Interface mutations in a minibinder designed against a DUF35 domain-containing protein

The target was a DUF35 domain-containing protein from Eubacteriales: MDKLYYCVDCRRVFREDICPYCGSTKIKELVVNAPVNILGTKLKGKIMKIGKDEVKVIHVNAETKEKYIKSYSIEKLKKVL

The starting design was a 93-residue minibinder: HRLMNAYKKYKKAIIKDLQKVKRSSKRIHKIFREIVRDLRKLKKAAKKGAREFRRPYLVLILNLVRLWRIASKNDKKSVLRIIVSINRIAAAA

Folding the sequences together gives this model.
Amino acid sequence: MDKLYYCVDCRRVFREDICPYCGSTKIKELVVNAPVNILGTKLKGKIMKIGKDEVKVIHVNAETKEKYIKSYSIEKLKKVL
Amino acid sequence: HRLMNAYKKYKKAIIKDLQKVKRSSKRIHKIFREIVRDLRKLKKAAKKGAREFRRPYLVLILNLVRLWRIASKNDKKSVLRIIVSINRIAAAA
């Protein structure tokens, strides 16, 4: 099973064992329930399920308090430190 | 087993030389990401054997040459050392 990682230095997410964005070797495994941002948006959420090609993230609508799930490619994720 | 042992032997040197290359343009950033992905594919192929190793090896060398062509004078030296290290891994086949 291929693990998912995030870079401690740039917070980007990937499957390689060094960061393809900044070259850092300071990487940690990204696990279920980890807090993430969605790049290009102000959305935050938590990792619900890590799939092969996509990641399911659970969000809370600020107005309705309704929980909802959206799928993203790993390139759209950034770890909340 | 011989390819994977050679990969492990040279991996740290390859990463150190990659980290010396300045990512000063969008084009260099893109090629850098491709090379990191190619290294993962090479690792997977090294586990499988010499037959599966050839194509990922050639793809990686092509992308390293692309990087070499656009890198600064000092960074070209780092890219050449990476190419030498990749060739030493391939020699274990």
């Amino acid at each position: 099973m291929d693990k998912l990682y995030y870079c401690v230095d740039c917070r980007r997410v990937f499957r390689e064992d060094i960061c393809p964005y900044c070259g850092s070797t300071k990487i940690k495994e990204l696990v279920v329930n980890a807090p993430v941002n969605i790049l290009g948006t102000k959305l935050k959420g938590k990792i619900m399920k890590i799939g092969k090609d996509e990641v399911k993230v659970i969000h809370v609508n600020a107005e309705t308090k309704e929980k909802y799930i959206k799928s993203y490619s790993i390139e759209k994720l950034k770890k909340v430190l | 087993h011989r390819l994977m042992n050679a990969y492990k032997k040279y991996k740290k040197a390859i990463i150190k030389d990659l980290q010396k290359v300045k990512r000063s343009s969008k084009r260099i950033h893109k090629i850098f990401r491709e090379i990191v992905r190619d290294l993962r594919k090479l690792k997977k192929a090294a586990k499988k054997g010499a037959r599966e190793f050839r194509r990922p090896y050639l793809v990686l060398i092509l992308n390293l040459v692309r990087l070499w062509r656009i890198a600064s004078k000092n960074d070209k030296k780092s890219v050449l050392r990476i190419i030498v290290s990749i060739n030493r891994i391939a020699a274990a086949a």

All structures and binding outcomes described here were computed, and none was measured.

The first candidate carried L18W/R23W, and its predicted affinity fell sharply relative to the starting design, which remained the baseline. Binder L18, in helix 1, had only grazed target I18, while binder R23, in a loop, had rested against target C22 and hydrogen-bonded to its backbone. The mutant could not be placed reliably on the target, and the effects of the two tryptophans could not be separated.

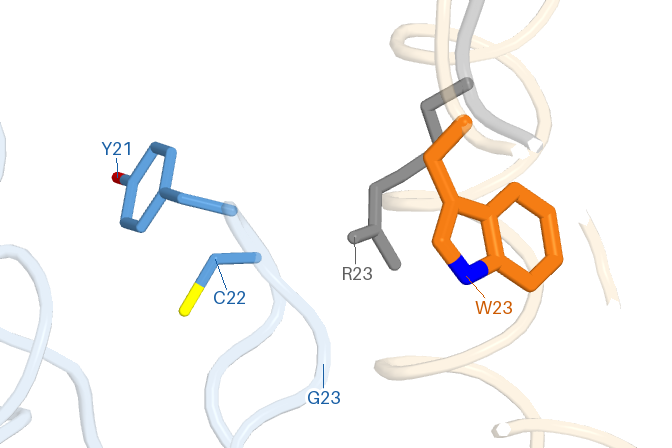
R23W, overlaid on the earlier pose near target Y21, C22 and G23, with the old side chain gray, the new one orange and target residues blue. In every panel, a dashed line is a polar contact in that particular model; a bond that most other predictions lack is treated as absent in the text.

L18Y/F32V was predicted to give a much worse binder. F32, in binder helix 2, had lain against target P20 and G23, and no dependable binding mode emerged for the mutant. Lost bulk at position 32, added bulk at position 18, or both may have been responsible.

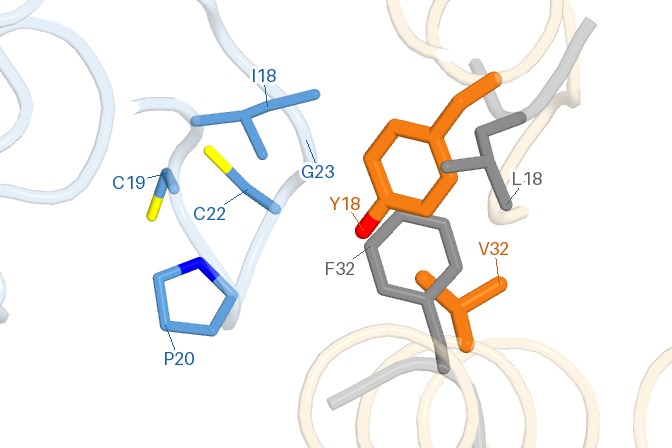
L18Y/F32V, with target I18, P20, C22 and G23.

For R40Y/K47R, both in helix 2, the affinity prediction was an improvement over the baseline. Binder R40 had formed a salt bridge with target D2 and contacted target R15 and E16. Tyrosine instead hydrogen-bonded to D2 and lay against target E16 and D17, while binder F32 gained contact with target C22. Position 47 made no persistent contact before or after. A ring tipped with a hydroxyl plausibly suited this polar patch, although neither mutation was tested alone. Both were carried forward.

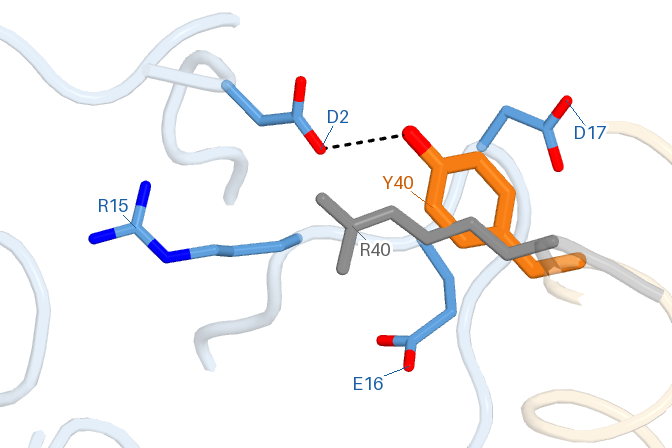
R40Y, with target D2, R15, E16 and D17.

Introduced into this new baseline, V36G was a large setback for predicted binding. The valine, in helix 2, had touched target E16, I18 and P20, and without it the binder's placement became uncertain. Glycine probably both emptied a central contact and destabilized the helix.

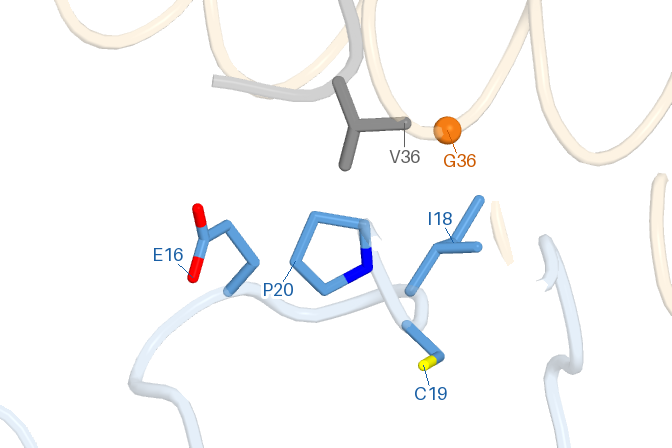
V36G, with target E16, I18 and P20.

Where H29F was made in helix 2, modelled affinity slipped. Histidine had scarcely reached target Y21, whereas phenylalanine settled against it. The added contact did not explain the decline.

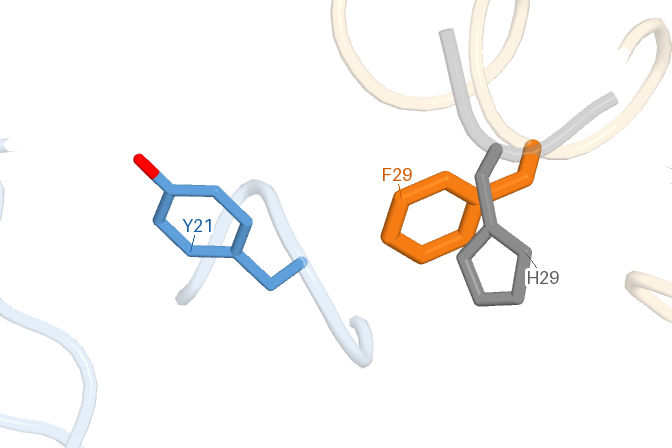
H29F, with target Y21.

R37N registered essentially no change from the baseline in predicted binding. The arginine, in helix 2, only brushed target E16 at this stage, and asparagine formed a hydrogen bond to it. Such a bond may have gained little over bonding to water, and the binder kept R37.

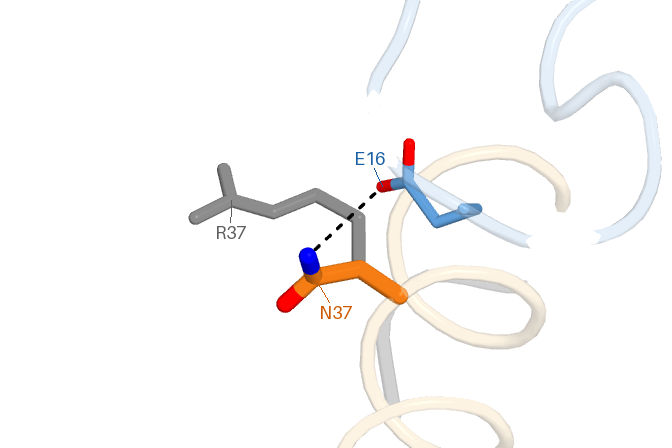
R37N, with target E16.

Following R33L in helix 2, predicted affinity increased greatly. Both side chains lay against target P20 and Y21, but leucine presumably matched their rings better, offering a nonpolar surface with no charge to bury. Elsewhere, binder I15 gained contact with target D17, and binder Q19 exchanged a hydrogen bond to the target G23 backbone for contact with target T25. Binder R23 moved its packing from target C22 to G23, and binder F32 left target P20. R33L joined the baseline.

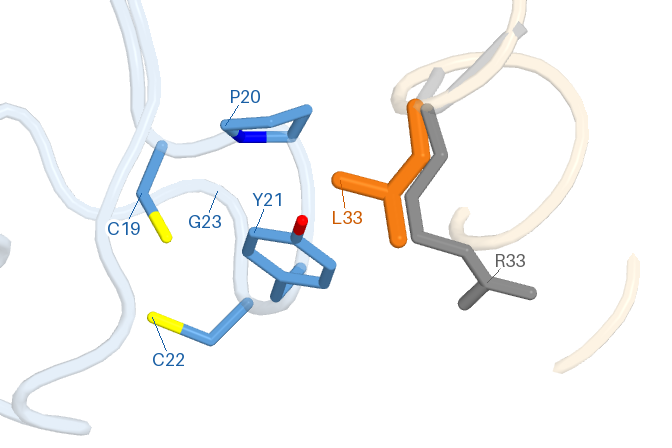
R33L, with the old binder overlaid on the new pose near target P20 and Y21.

Q19I, in helix 1, was predicted to give a better binder. In the baseline, glutamine had touched and hydrogen-bonded to target T25. Isoleucine gave up that bond, kept the contact and also reached target I18, as binder F32 now did. A hydrophobic cluster around I18 may have outweighed the losses, which included the hydrogen bond from binder R23 to the target C22 backbone and a contact between binder H29 and C22. Q19I was retained.

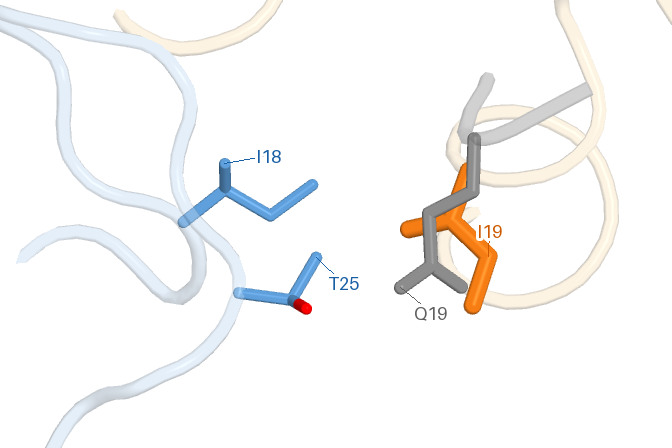
Q19I, with target I18 and T25.

For R37E, the affinity prediction was a steep decline from the baseline. By now binder R37 lay against target P20 and hydrogen-bonded to its backbone. Glutamate held no lasting contact, and the binder shifted on the target. It could not donate the same bond, and its charge may have been repelled by the target's acidic residues.

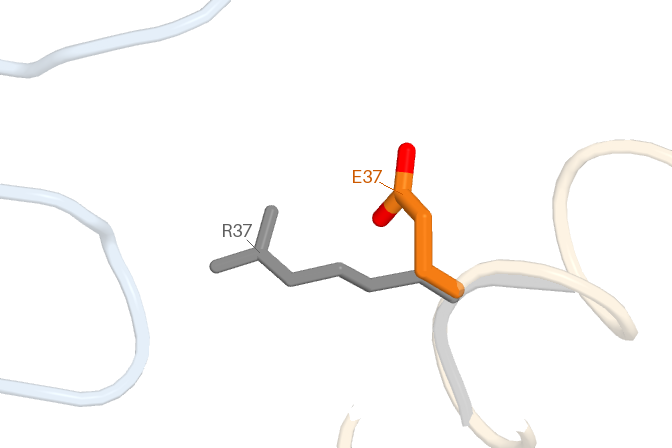
R37E, with the old binder overlaid on the new pose and no target residue close enough to be drawn.

Introduced together, K11H/F32Q were a major setback for modelled binding. In helix 1, the salt bridge from binder K11 to target D17 became a hydrogen bond, while glutamine at position 32 lost contact with target I18. Binder R23 and H29 gained hydrogen bonds to the target C22 backbone, but binder R37 lost its bond to target P20. Weaker charge pairing and a disrupted hydrophobic cluster were both plausible causes.

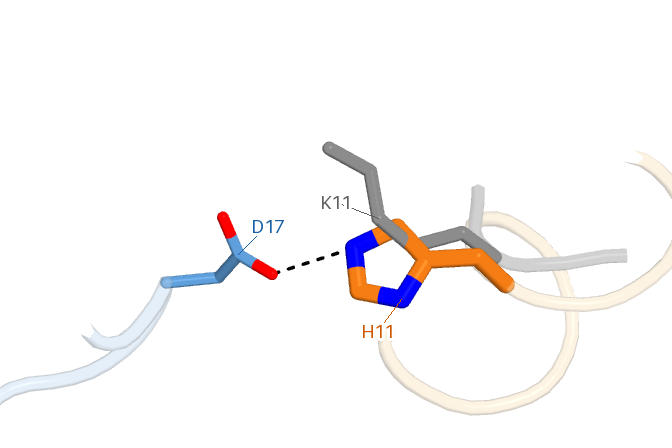
K11H, with target D17.

Where V36L/R47K was made, computed affinity dropped sharply. Binder V36 had fitted against target E16, I18 and P20, and binder R47 had by this point acquired a salt bridge with target D2. The mutant yielded no trustworthy complex. Leucine may have crowded the site, or lysine may have paired less well with D2.

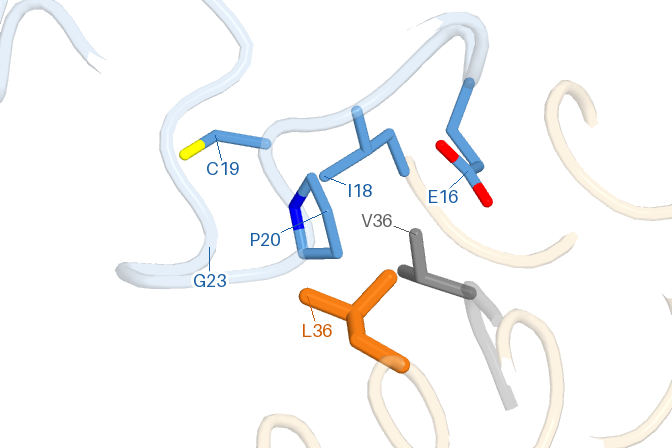
V36L, with target E16, I18 and P20.

Y40H registered a predicted regression from the baseline. Histidine preserved the contacts with target R15 and E16 but lost both the packing and the hydrogen bond with target D2, probably because it lacked the reach of tyrosine.

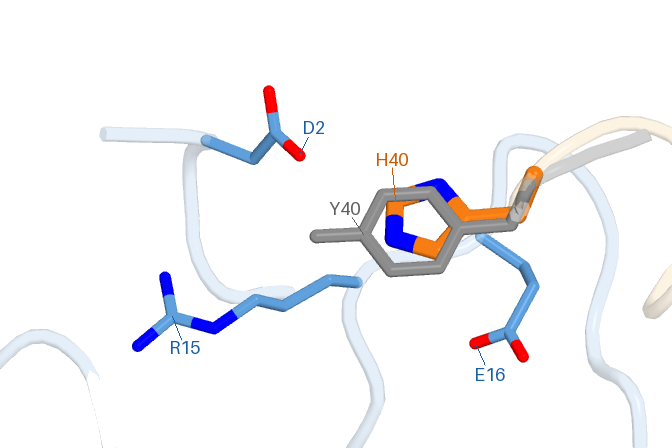
Y40H, with target D2, R15 and E16.

Following R23E/K43M, predicted affinity decreased greatly. Binder R23 had contacted target G23 and hydrogen-bonded to its backbone, whereas glutamate only skimmed target C22 and G23. In helix 2, methionine reduced the salt bridge between binder K43 and target D2 to a marginal contact. Binder Y40 also lost its packing against D2, although binder H29 gained contact with C22. Each mutation removed a positive charge and a polar interaction, so either could have mattered.

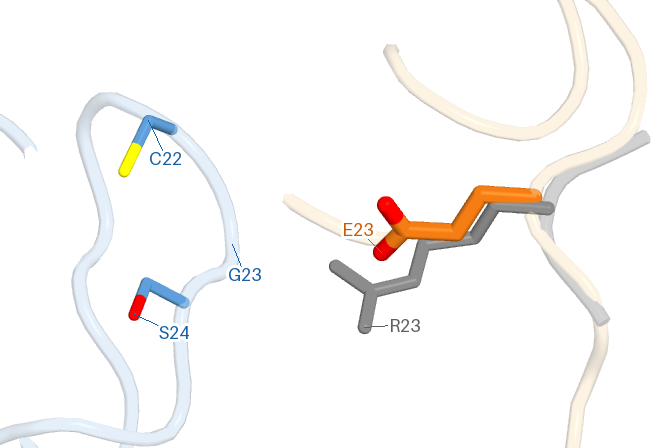
R23E, with target C22, G23 and S24.

R37L was predicted to give a far poorer binder. Leucine still touched target P20, and binder K11 gained packing against target D17, but the hydrogen bond to the P20 backbone disappeared. Nonpolar contact alone appeared insufficient at this position.

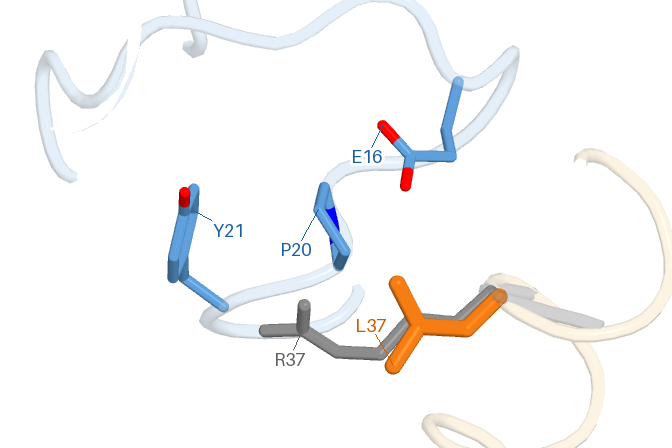
R37L, with target E16, P20 and Y21.

For Y40K, the affinity prediction was a large decline. Lysine retained contact with target E16 but not with D2 or R15, and binder L33 lost contact with target P20. The milder effect of histidine suggested that a ring was useful here even without the bond to D2.

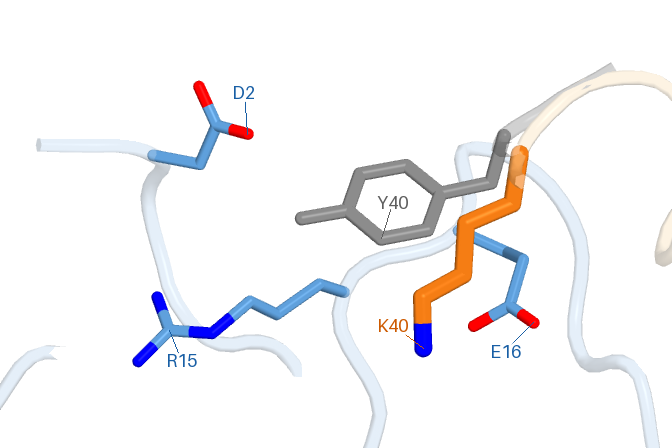
Y40K, with target D2, R15 and E16.

Introduced into the baseline, R37H was a setback for predicted binding. Histidine replaced the interactions with target P20 by a hydrogen bond to target E16, and binder K11 gained packing against target D17. Asparagine had bonded to E16 without penalty, but on an earlier baseline in which arginine apparently had less to lose.

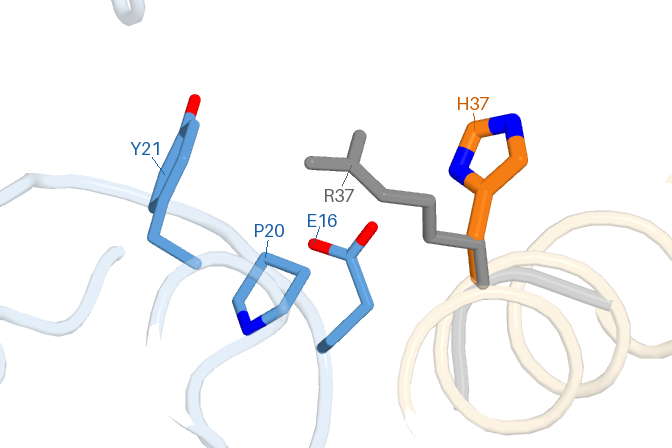
R37H, with target E16, P20 and Y21.

Where R37K/Y40K was made, modelled affinity fell steeply. Binder K37 touched target P20 without bonding to its backbone, while binder K40 contacted target E16 and formed a salt bridge with target D2. That bridge did not rescue the candidate, and because Y40K alone had also fared badly, the cost of R37K remained unclear.

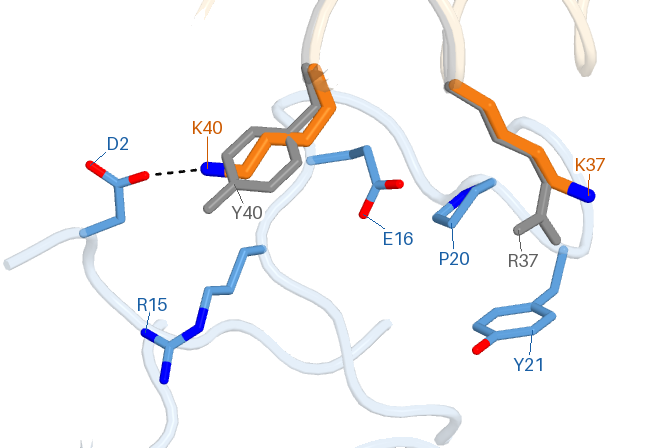
R37K/Y40K, with target D2, R15, E16, P20 and Y21.

L33F/K43R registered a large predicted regression. Binder L33 had rested against target P20 and Y21, and binder K43 had paired with target D2, but the mutant could not be positioned with confidence. Both mutations preserved chemical character while adding size, so crowding at either site was possible.

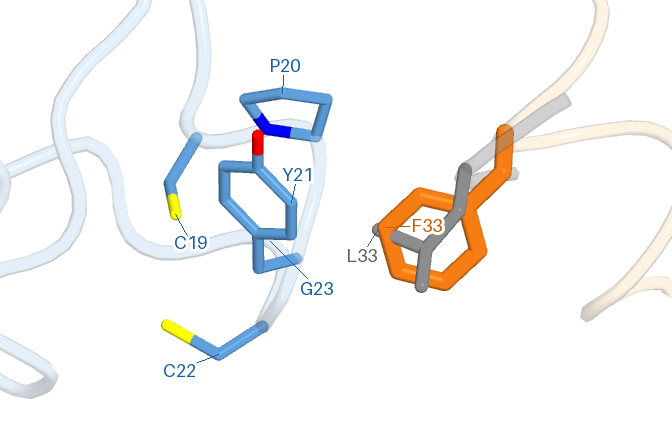
L33F, with target P20, Y21 and neighbouring residues.

The best design overall therefore carried Q19I/R33L/R40Y/K47R. It was predicted to bind far better than the starting design, through a confidently modelled interface, and had the sequence: HRLMNAYKKYKKAIIKDLIKVKRSSKRIHKIFLEIVRDLYKLKKAARKGAREFRRPYLVLILNLVRLWRIASKNDKKSVLRIIVSINRIAAAA

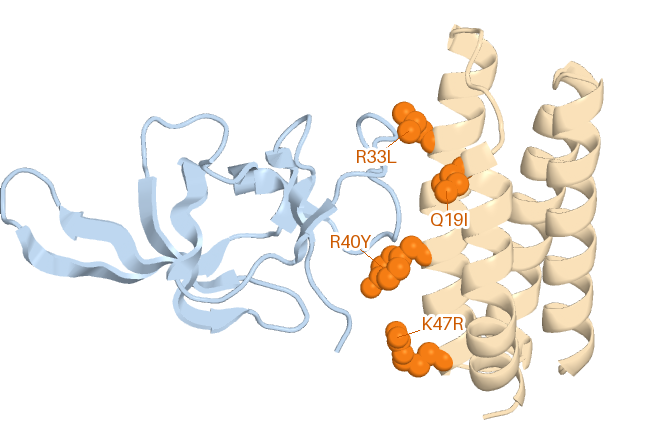
The final complex, with the target pale blue, the binder pale orange and the side chains that differ from the start as orange spheres.

Taken together, the predictions favored a hydrophobic centre on the binder, set against the target loop bearing I18, P20 and Y21. Binder I15, I19, F32 and V36 gathered around target I18, while binder L33 covered target P20 and Y21. The clearest evidence supported leucine at position 33, isoleucine at 19 and valine at 36, each backed by a single mutation.

Around this centre, the predictions favored specific polar partners: tyrosine at binder position 40 to reach target D2, and arginine at 37 to bond to the target P20 backbone. Binder R23 bonded to the target G23 backbone, binder K11 paired with target D17, and binder K43 and R47 paired with target D2, although these four positions were varied only in combinations. The predictions disfavored glycine at binder position 36, phenylalanine at 29, histidine or lysine at 40, and glutamate, leucine or histidine at 37. Paired mutations that enlarged positions 18, 33 or 36, or removed the ring at 32, also fared poorly, suggesting that the fit of a hydrophobic side chain mattered more than its bulk.